The target is a DUF2147 domain-containing protein from Cytophagales.

Target sequence: MLLLICSLFTYSLSPPAPQDIVGTWVNSEQNAHIEIYRDGDTYAGKIVWLKEPTNDQGEPWRDRNNPDESLQGRTIMGMPVLTGLRYDDGEYVDGTLYSAKQGGYADCDAELKSPDELELSISYSWLFSTTRTWTRL

Starting nanobody binder, numbered sequentially along the chain: QVQLQESGGGLVQPGGSLRLSCAASGSLDDAIGVGWYRQVPGKERELVATINNKGIIVFADSARGRFTISRGNAKNTVYLQMNNLKPEDTAVYYCWSLEADLFPDETWGQGTQVTVSS

Predicted complex (target, then binder):
Amino acid sequence: MLLLICSLFTYSLSPPAPQDIVGTWVNSEQNAHIEIYRDGDTYAGKIVWLKEPTNDQGEPWRDRNNPDESLQGRTIMGMPVLTGLRYDDGEYVDGTLYSAKQGGYADCDAELKSPDELELSISYSWLFSTTRTWTRL
Amino acid sequence: QVQLQESGGGLVQPGGSLRLSCAASGSLDDAIGVGWYRQVPGKERELVATINNKGIIVFADSARGRFTISRGNAKNTVYLQMNNLKPEDTAVYYCWSLEADLFPDETWGQGTQVTVSS
Repeated sequence: MLLLICSLFTYSLSPPAPQDIVGTWVNSEQNAHIEIYRDGDTYAGKIVWLKEPTNDQGEPWRDRNNPDESLQGRTIMGMPVLTGLRYDDGEYVDGTLYSAKQGGYADCDAELKSPDELELSISYSWLFSTTRTWTRL
Repeated sequence: QVQLQESGGGLVQPGGSLRLSCAASGSLDDAIGVGWYRQVPGKERELVATINNKGIIVFADSARGRFTISRGNAKNTVYLQMNNLKPEDTAVYYCWSLEADLFPDETWGQGTQVTVSS
């Protein structure tokens, strides 16, 4: 009796397939939607919706703080914010998260906790890190 | 956006003590790090002490064993107790927080002068 219960739990937690991360996700703060897509051998994510898409002048926000001057003119709407997530044995590893507010990058891993729940492990340094949960739209 | 206000700086003799206080305009519960940096004119700001969101405390080598960092009972205050002060500790001390919005964002206080001189 006890062994059958344990077996049912293990079988219900099948690892995701590589493409299962693909789709549109709502970030933890519910102020952006990110479309995750396959980008060659990795997965990337771009902003497809912003709660506040324009500044006080009615103009789209631009990536003005980017350390690459050639990217500073691009709009934040449609820009990539996740890059390089590599599928590895049920997880997505070695990715990068970009912050337009600060013009900075952080290391990022991701794990599907369920079909509709994506957990991001975001590391700014060995000392400062956080976990965020995105939900499928 | 949280604003940070330092107090407690001043002139002290070598071997003396000071307690720096940092008051935030709102809660620091969402900060992934809080702490203190210092700056000597013409040099980069350097770490003195930080507490992360898991309670891990890190000190610069120069501060370890002499300084203590703590958070106040109200969730908007950070303290730096500085003991056995040396002339090399003379600097402007800045309260610092690292907050997560969409992405992490640093917030700095205006600084408080600490001068250790005989």

All structures here, and all verdicts on whether binding rises, falls or holds, are computed rather than measured.

## Round 1: N53F

Would N53F, in CDR2, make a stronger or weaker candidate than the starting design?

Prediction: Weaker, it seems. Neither version can be placed reliably on the target, so contacts cannot explain the effect of this bulky aromatic.

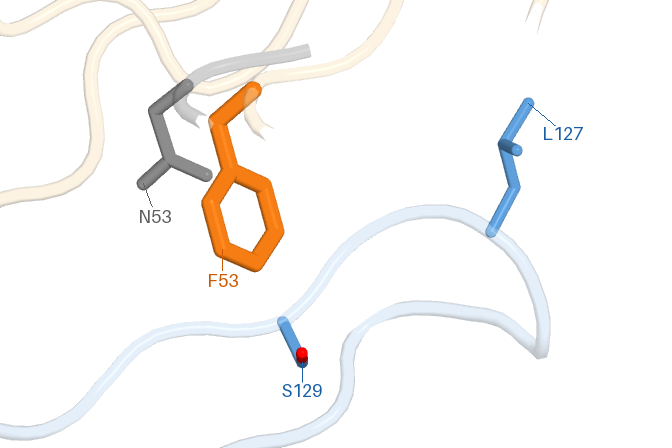
N53F near target L127 and S129, with the old side chain gray, the new one orange and target residues blue. Only one of the repeated predictions is pictured each time, with dashes for its possible hydrogen bonds; only those that persist from model to model count as bonds in the text.

## Round 2: P104L

Is P104L, in CDR3, likely to gain or lose affinity?

Prediction: Likely to gain. The binder now adopts a defined pose, with L104 resting against target Q102 and Y124 and its backbone hydrogen-bonding to target S99. Leucine offers a larger nonpolar side chain and a backbone NH that proline lacks, and either may help. This variant becomes the current lead.

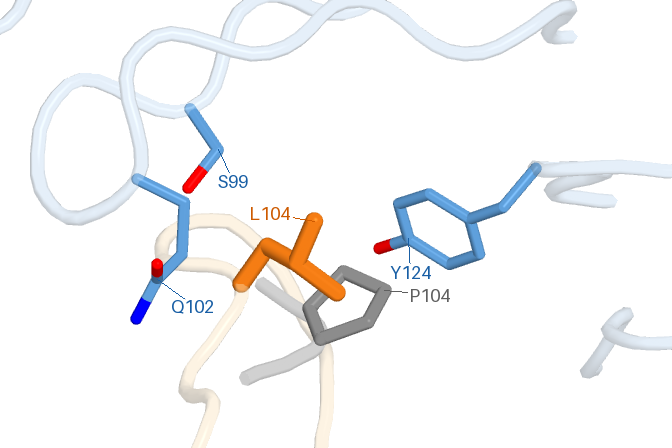
P104L with target S99, Q102 and Y124.

## Round 3: D30N

Is D30N, in CDR1, an improvement or a regression over the current lead?

Prediction: Neither; it performs on par. Binder D30 only grazes target R132, while N30 hydrogen-bonds to it through the backbone. Trading the charge for this bond brings no evident benefit, and D30 stays.

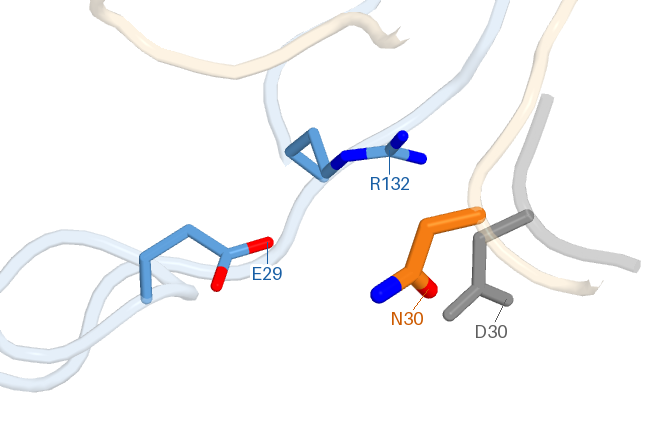
D30N with target E29 and R132.

## Round 4: E99R

Would E99R, in CDR3, make a stronger or weaker candidate?

Prediction: Much stronger, it seems. Binder E99 has no lasting contact, but R99 forms a salt bridge with E29 in a target loop. Neighboring binder residues shift too: L102 reaches target N27, F103 moves from target N31 to K101, and D101 loses a backbone bond to target Y124. Binder D105 also nears the like-charged E29, so a positive charge probably suits this acidic neighborhood. The current lead becomes E99R+P104L.

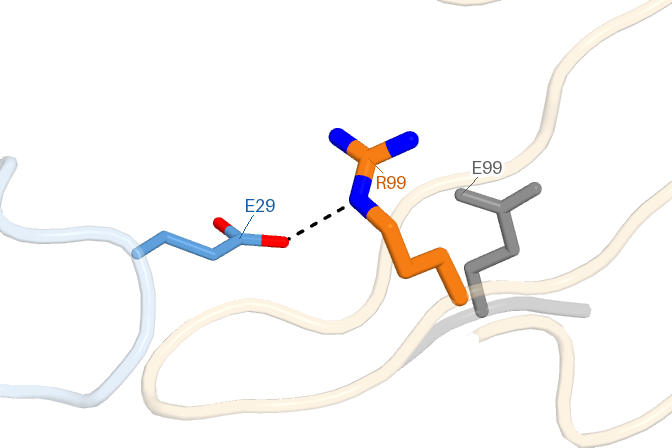
E99R with target E29.

## Round 5: D101N

Is D101N, in CDR3, likely to gain or lose affinity?

Prediction: Likely to lose a great deal. Binder D101 hydrogen-bonds to target N27 and W134 and to the backbone of S28 and E29, and lies against R132. N101 keeps only a contact with E29, and the binder's R99 salt bridge disappears. Although D101 sits near a like charge on E29, its carboxylate probably accepts hydrogen bonds in a way an amide cannot match.

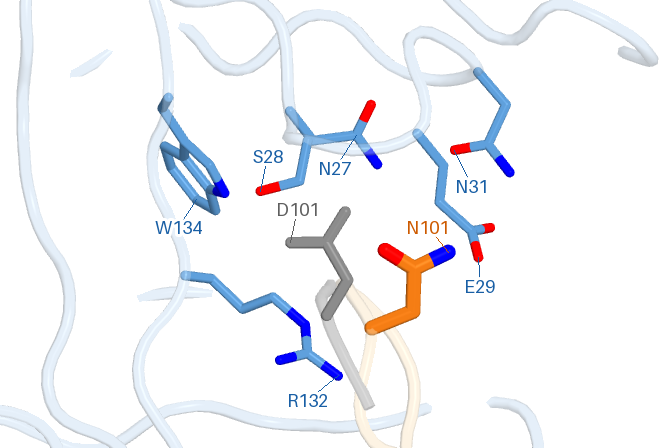
D101N with target N27, S28, E29, R132 and W134.

## Round 6: I32F

Is I32F, in CDR1, an improvement or a regression?

Prediction: A large regression. Binder I32 nestles against target Y124, F128 and T130, whereas the F32 variant has no dependable pose. The patch welcomes a nonpolar side chain but may lack room for a rigid ring.

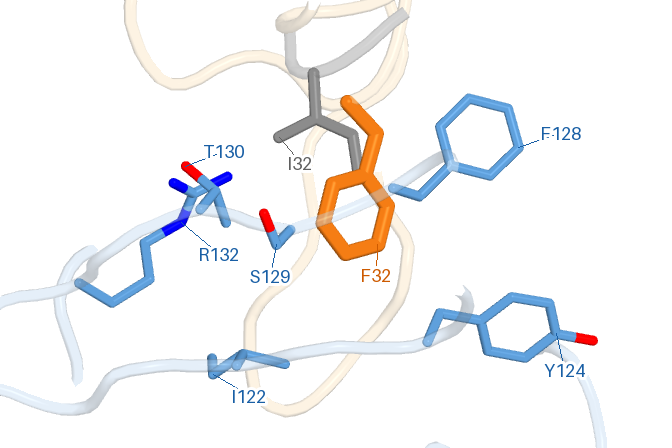
I32F with target Y124, F128 and T130.

## Round 7: L98W

Would L98W, in CDR3, make a stronger or weaker candidate?

Prediction: Weaker, it seems. Binder L98 leans on target F128. W98 keeps that contact, reaches target Y124 and hydrogen-bonds to target Q102, while binder L102 gains backbone bonds. However, binder D101 loses its hold on target N27 and S28. The large ring may shift CDR3, costing more than the new contacts return.

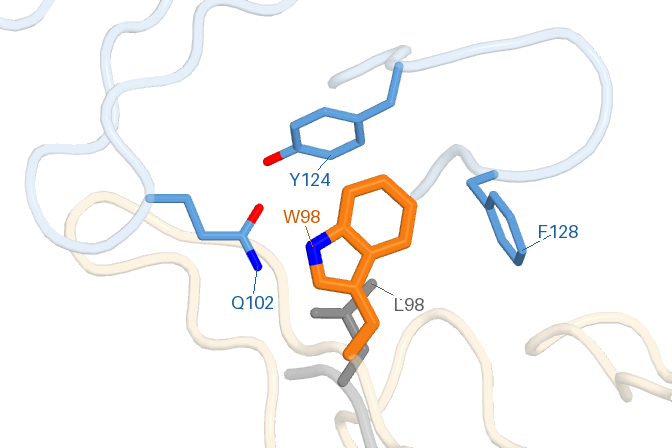
L98W with target Q102, Y124 and F128.

## Round 8: K54I

Is K54I, in CDR2, likely to gain or lose affinity?

Prediction: Likely to lose. Binder K54 brushes target S129, and I54 makes no persistent contact, though binder D101 gains a backbone bond to target Y124. These small changes explain little; a polar side chain may simply suit this edge of the interface better.

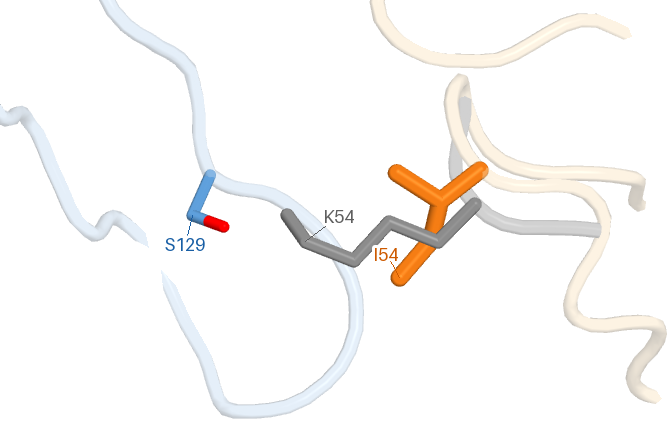
K54I with target S129.

## Round 9: N53L

Is N53L, in CDR2, an improvement or a regression?

Prediction: A large regression. In the current lead, binder N53 hydrogen-bonds to the backbone of S129 in a target strand. Leucine is similar in size but cannot make that bond and rests on target T130 instead. Binder I56 also loses target W126, suggesting that the bond helps position CDR2.

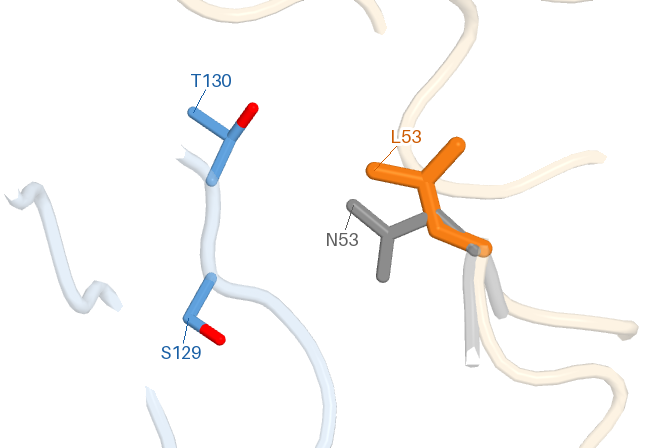
N53L with target S129 and T130.

## Round 10: G33L

Would G33L, in CDR1, make a stronger or weaker candidate?

Prediction: Much weaker, it seems. Binder G33 lightly touches target F128, and with leucine the model finds no reliable placement. There may be no space for a side chain this large, or the loop may need glycine's flexibility.

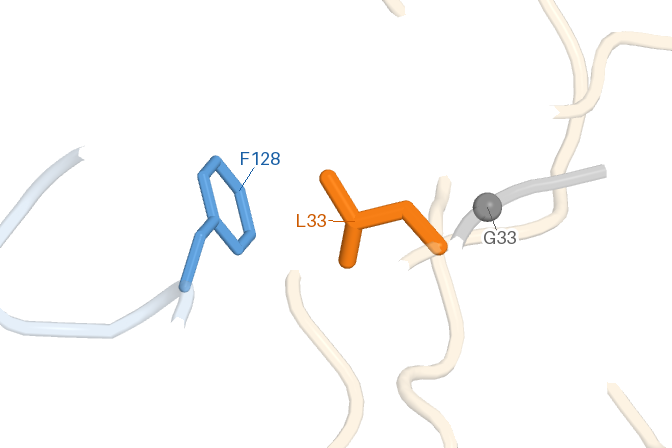
G33L with target F128.

## Round 11: D30G

Is D30G, in CDR1, likely to gain or lose affinity?

Prediction: Likely to gain. Binder D30, which by now has a backbone hydrogen bond to target R132, gives way to a glycine that only skims that residue. The contacts do not account for the gain. The current lead becomes D30G+E99R+P104L.

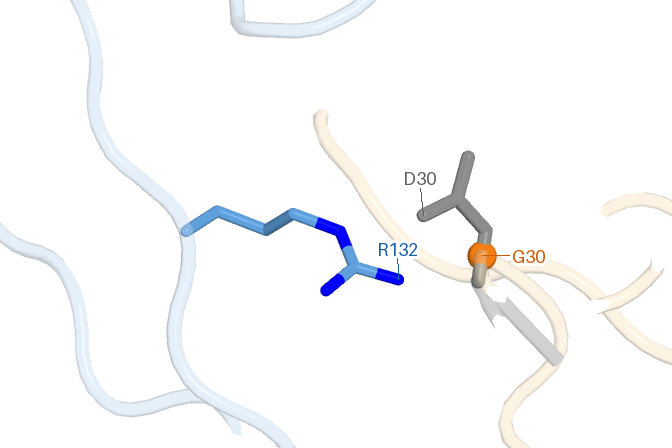
D30G with target R132.

## Round 12: N53S

Is N53S, in CDR2, an improvement or a regression?

Prediction: A large regression. Binder S53 makes only glancing contact with target S129, losing asparagine's bond to its backbone. Serine is polar but probably too short. With phenylalanine and leucine also faring worse, the position appears to need both reach and hydrogen bonding.

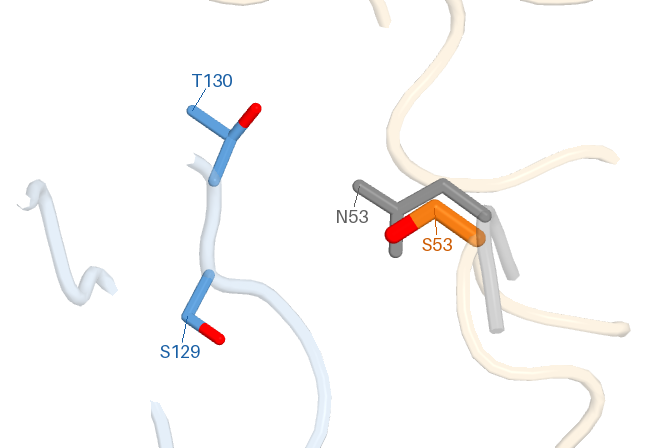
N53S with target S129 and T130.

## Round 13: G30Q

Would G30Q, in CDR1, make a stronger or weaker candidate?

Prediction: Neither; it seems equivalent. Binder Q30 restores the backbone bond to target R132 that glycine lacks, and binder E106 comes against target Q102. As in round 3, gaining that bond makes no clear difference. G30 stays.

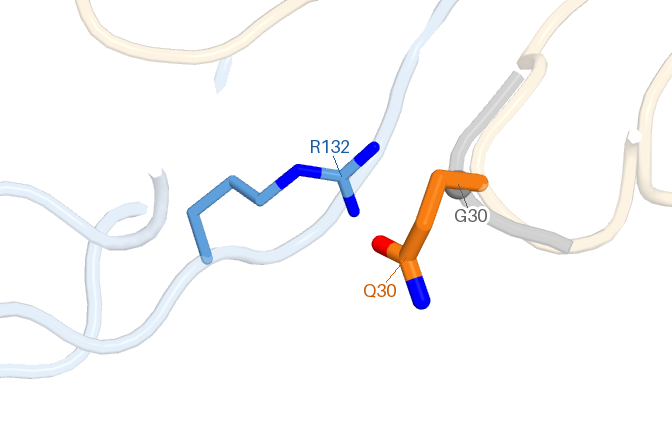
G30Q with target R132.

## Round 14: R99M

Is R99M, in CDR3, likely to gain or lose affinity?

Prediction: Likely to lose a great deal. Methionine is long but uncharged, so the salt bridge to target E29 vanishes with no stable contact in its place. Binder D101 and L102 also stop packing against target N27. Length alone does not appear to replace arginine's charge.

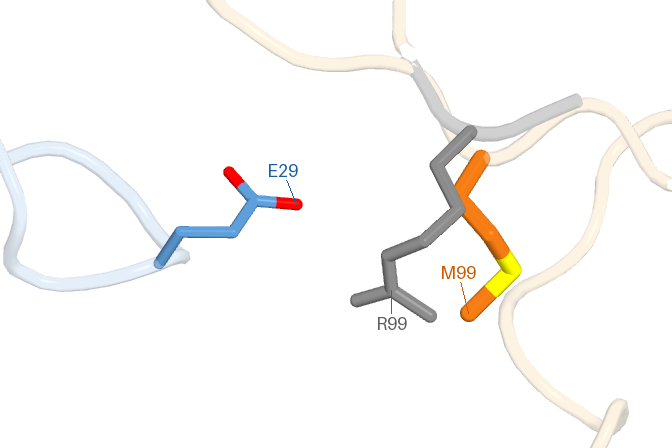
R99M with target E29.

## Round 15: R99I

Is R99I, in CDR3, an improvement or a regression?

Prediction: A large regression. Binder I99 also forfeits the salt bridge and stays clear of the target, while binder D101 loses target N27 and S28. Glutamate, methionine and isoleucine all trail arginine, suggesting that the pairing with target E29 helps hold CDR3 against this loop.

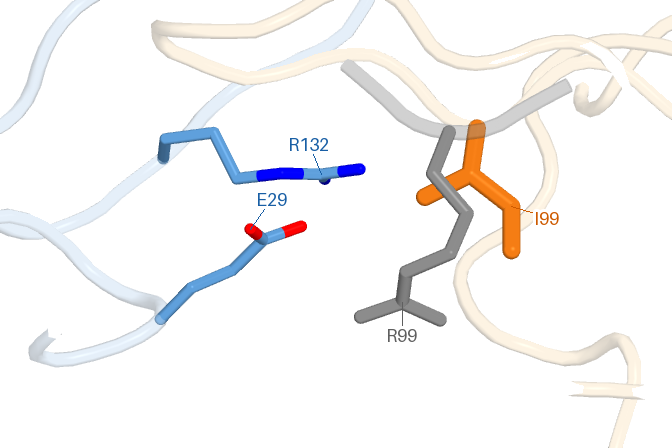
R99I with target E29 and R132.

## Round 16: D101P

Would D101P, in CDR3, make a stronger or weaker candidate?

Prediction: Much weaker, it seems. Binder D101's bonds to target N27, S28, E29 and W134 give way to an uncertain pose. Proline restricts the backbone and, like asparagine, lacks the carboxylate that this site appears to need.

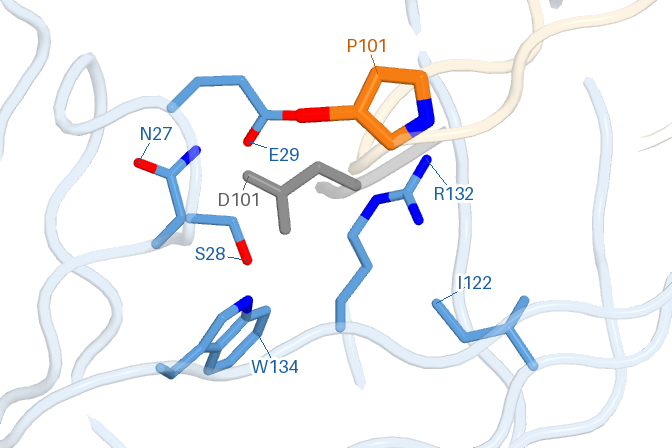
D101P with target N27, S28, E29, R132 and W134.

## What the target wants

The best design is D30G+E99R+P104L, predicted to bind far better than the start, with a confidently modelled interface.

Final sequence: QVQLQESGGGLVQPGGSLRLSCAASGSLDGAIGVGWYRQVPGKERELVATINNKGIIVFADSARGRFTISRGNAKNTVYLQMNNLKPEDTAVYYCWSLRADLFLDETWGQGTQVTVSS

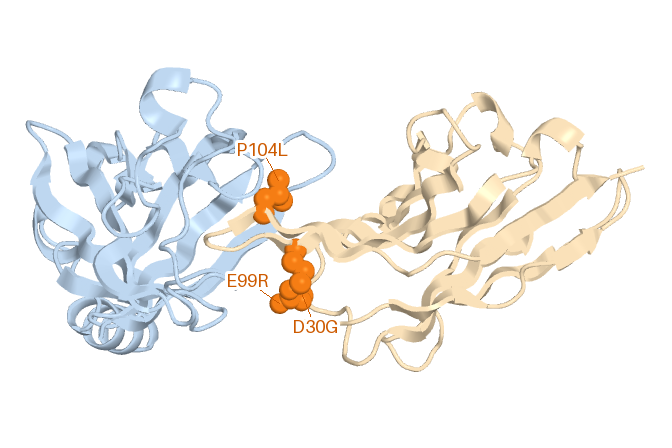
The final complex, with the target pale blue, the binder pale orange and side chains that differ from the start as orange spheres.

The predictions favor a CDR3 with a positive arginine at 99 facing target E29, and an aspartate at 101 bonding to target N27, S28, E29 and W134. They favor leucine over proline at 104, against target Q102 and Y124. Binder L102 meets a nonpolar patch of target I34, I47, V81 and W134, F103 lies on target I47 and K101, and D105 pairs with that lysine, though these three binder positions are untested.

Around target W126, L127 and F128, the model places nonpolar binder residues I32, I56, V58, W96 and L98. Beside them, the predictions favor asparagine at 53 and lysine at 54, both hydrogen-bonded to target S129 in the final model. Binder position 30 is more forgiving, with glycine and glutamine on par.

The predictions argue against added bulk at binder positions 32, 33 and 98, nonpolar replacements at 53, 54 and 99, a shorter side chain at 53, and loss of the carboxylate at 101, even to a similarly shaped amide.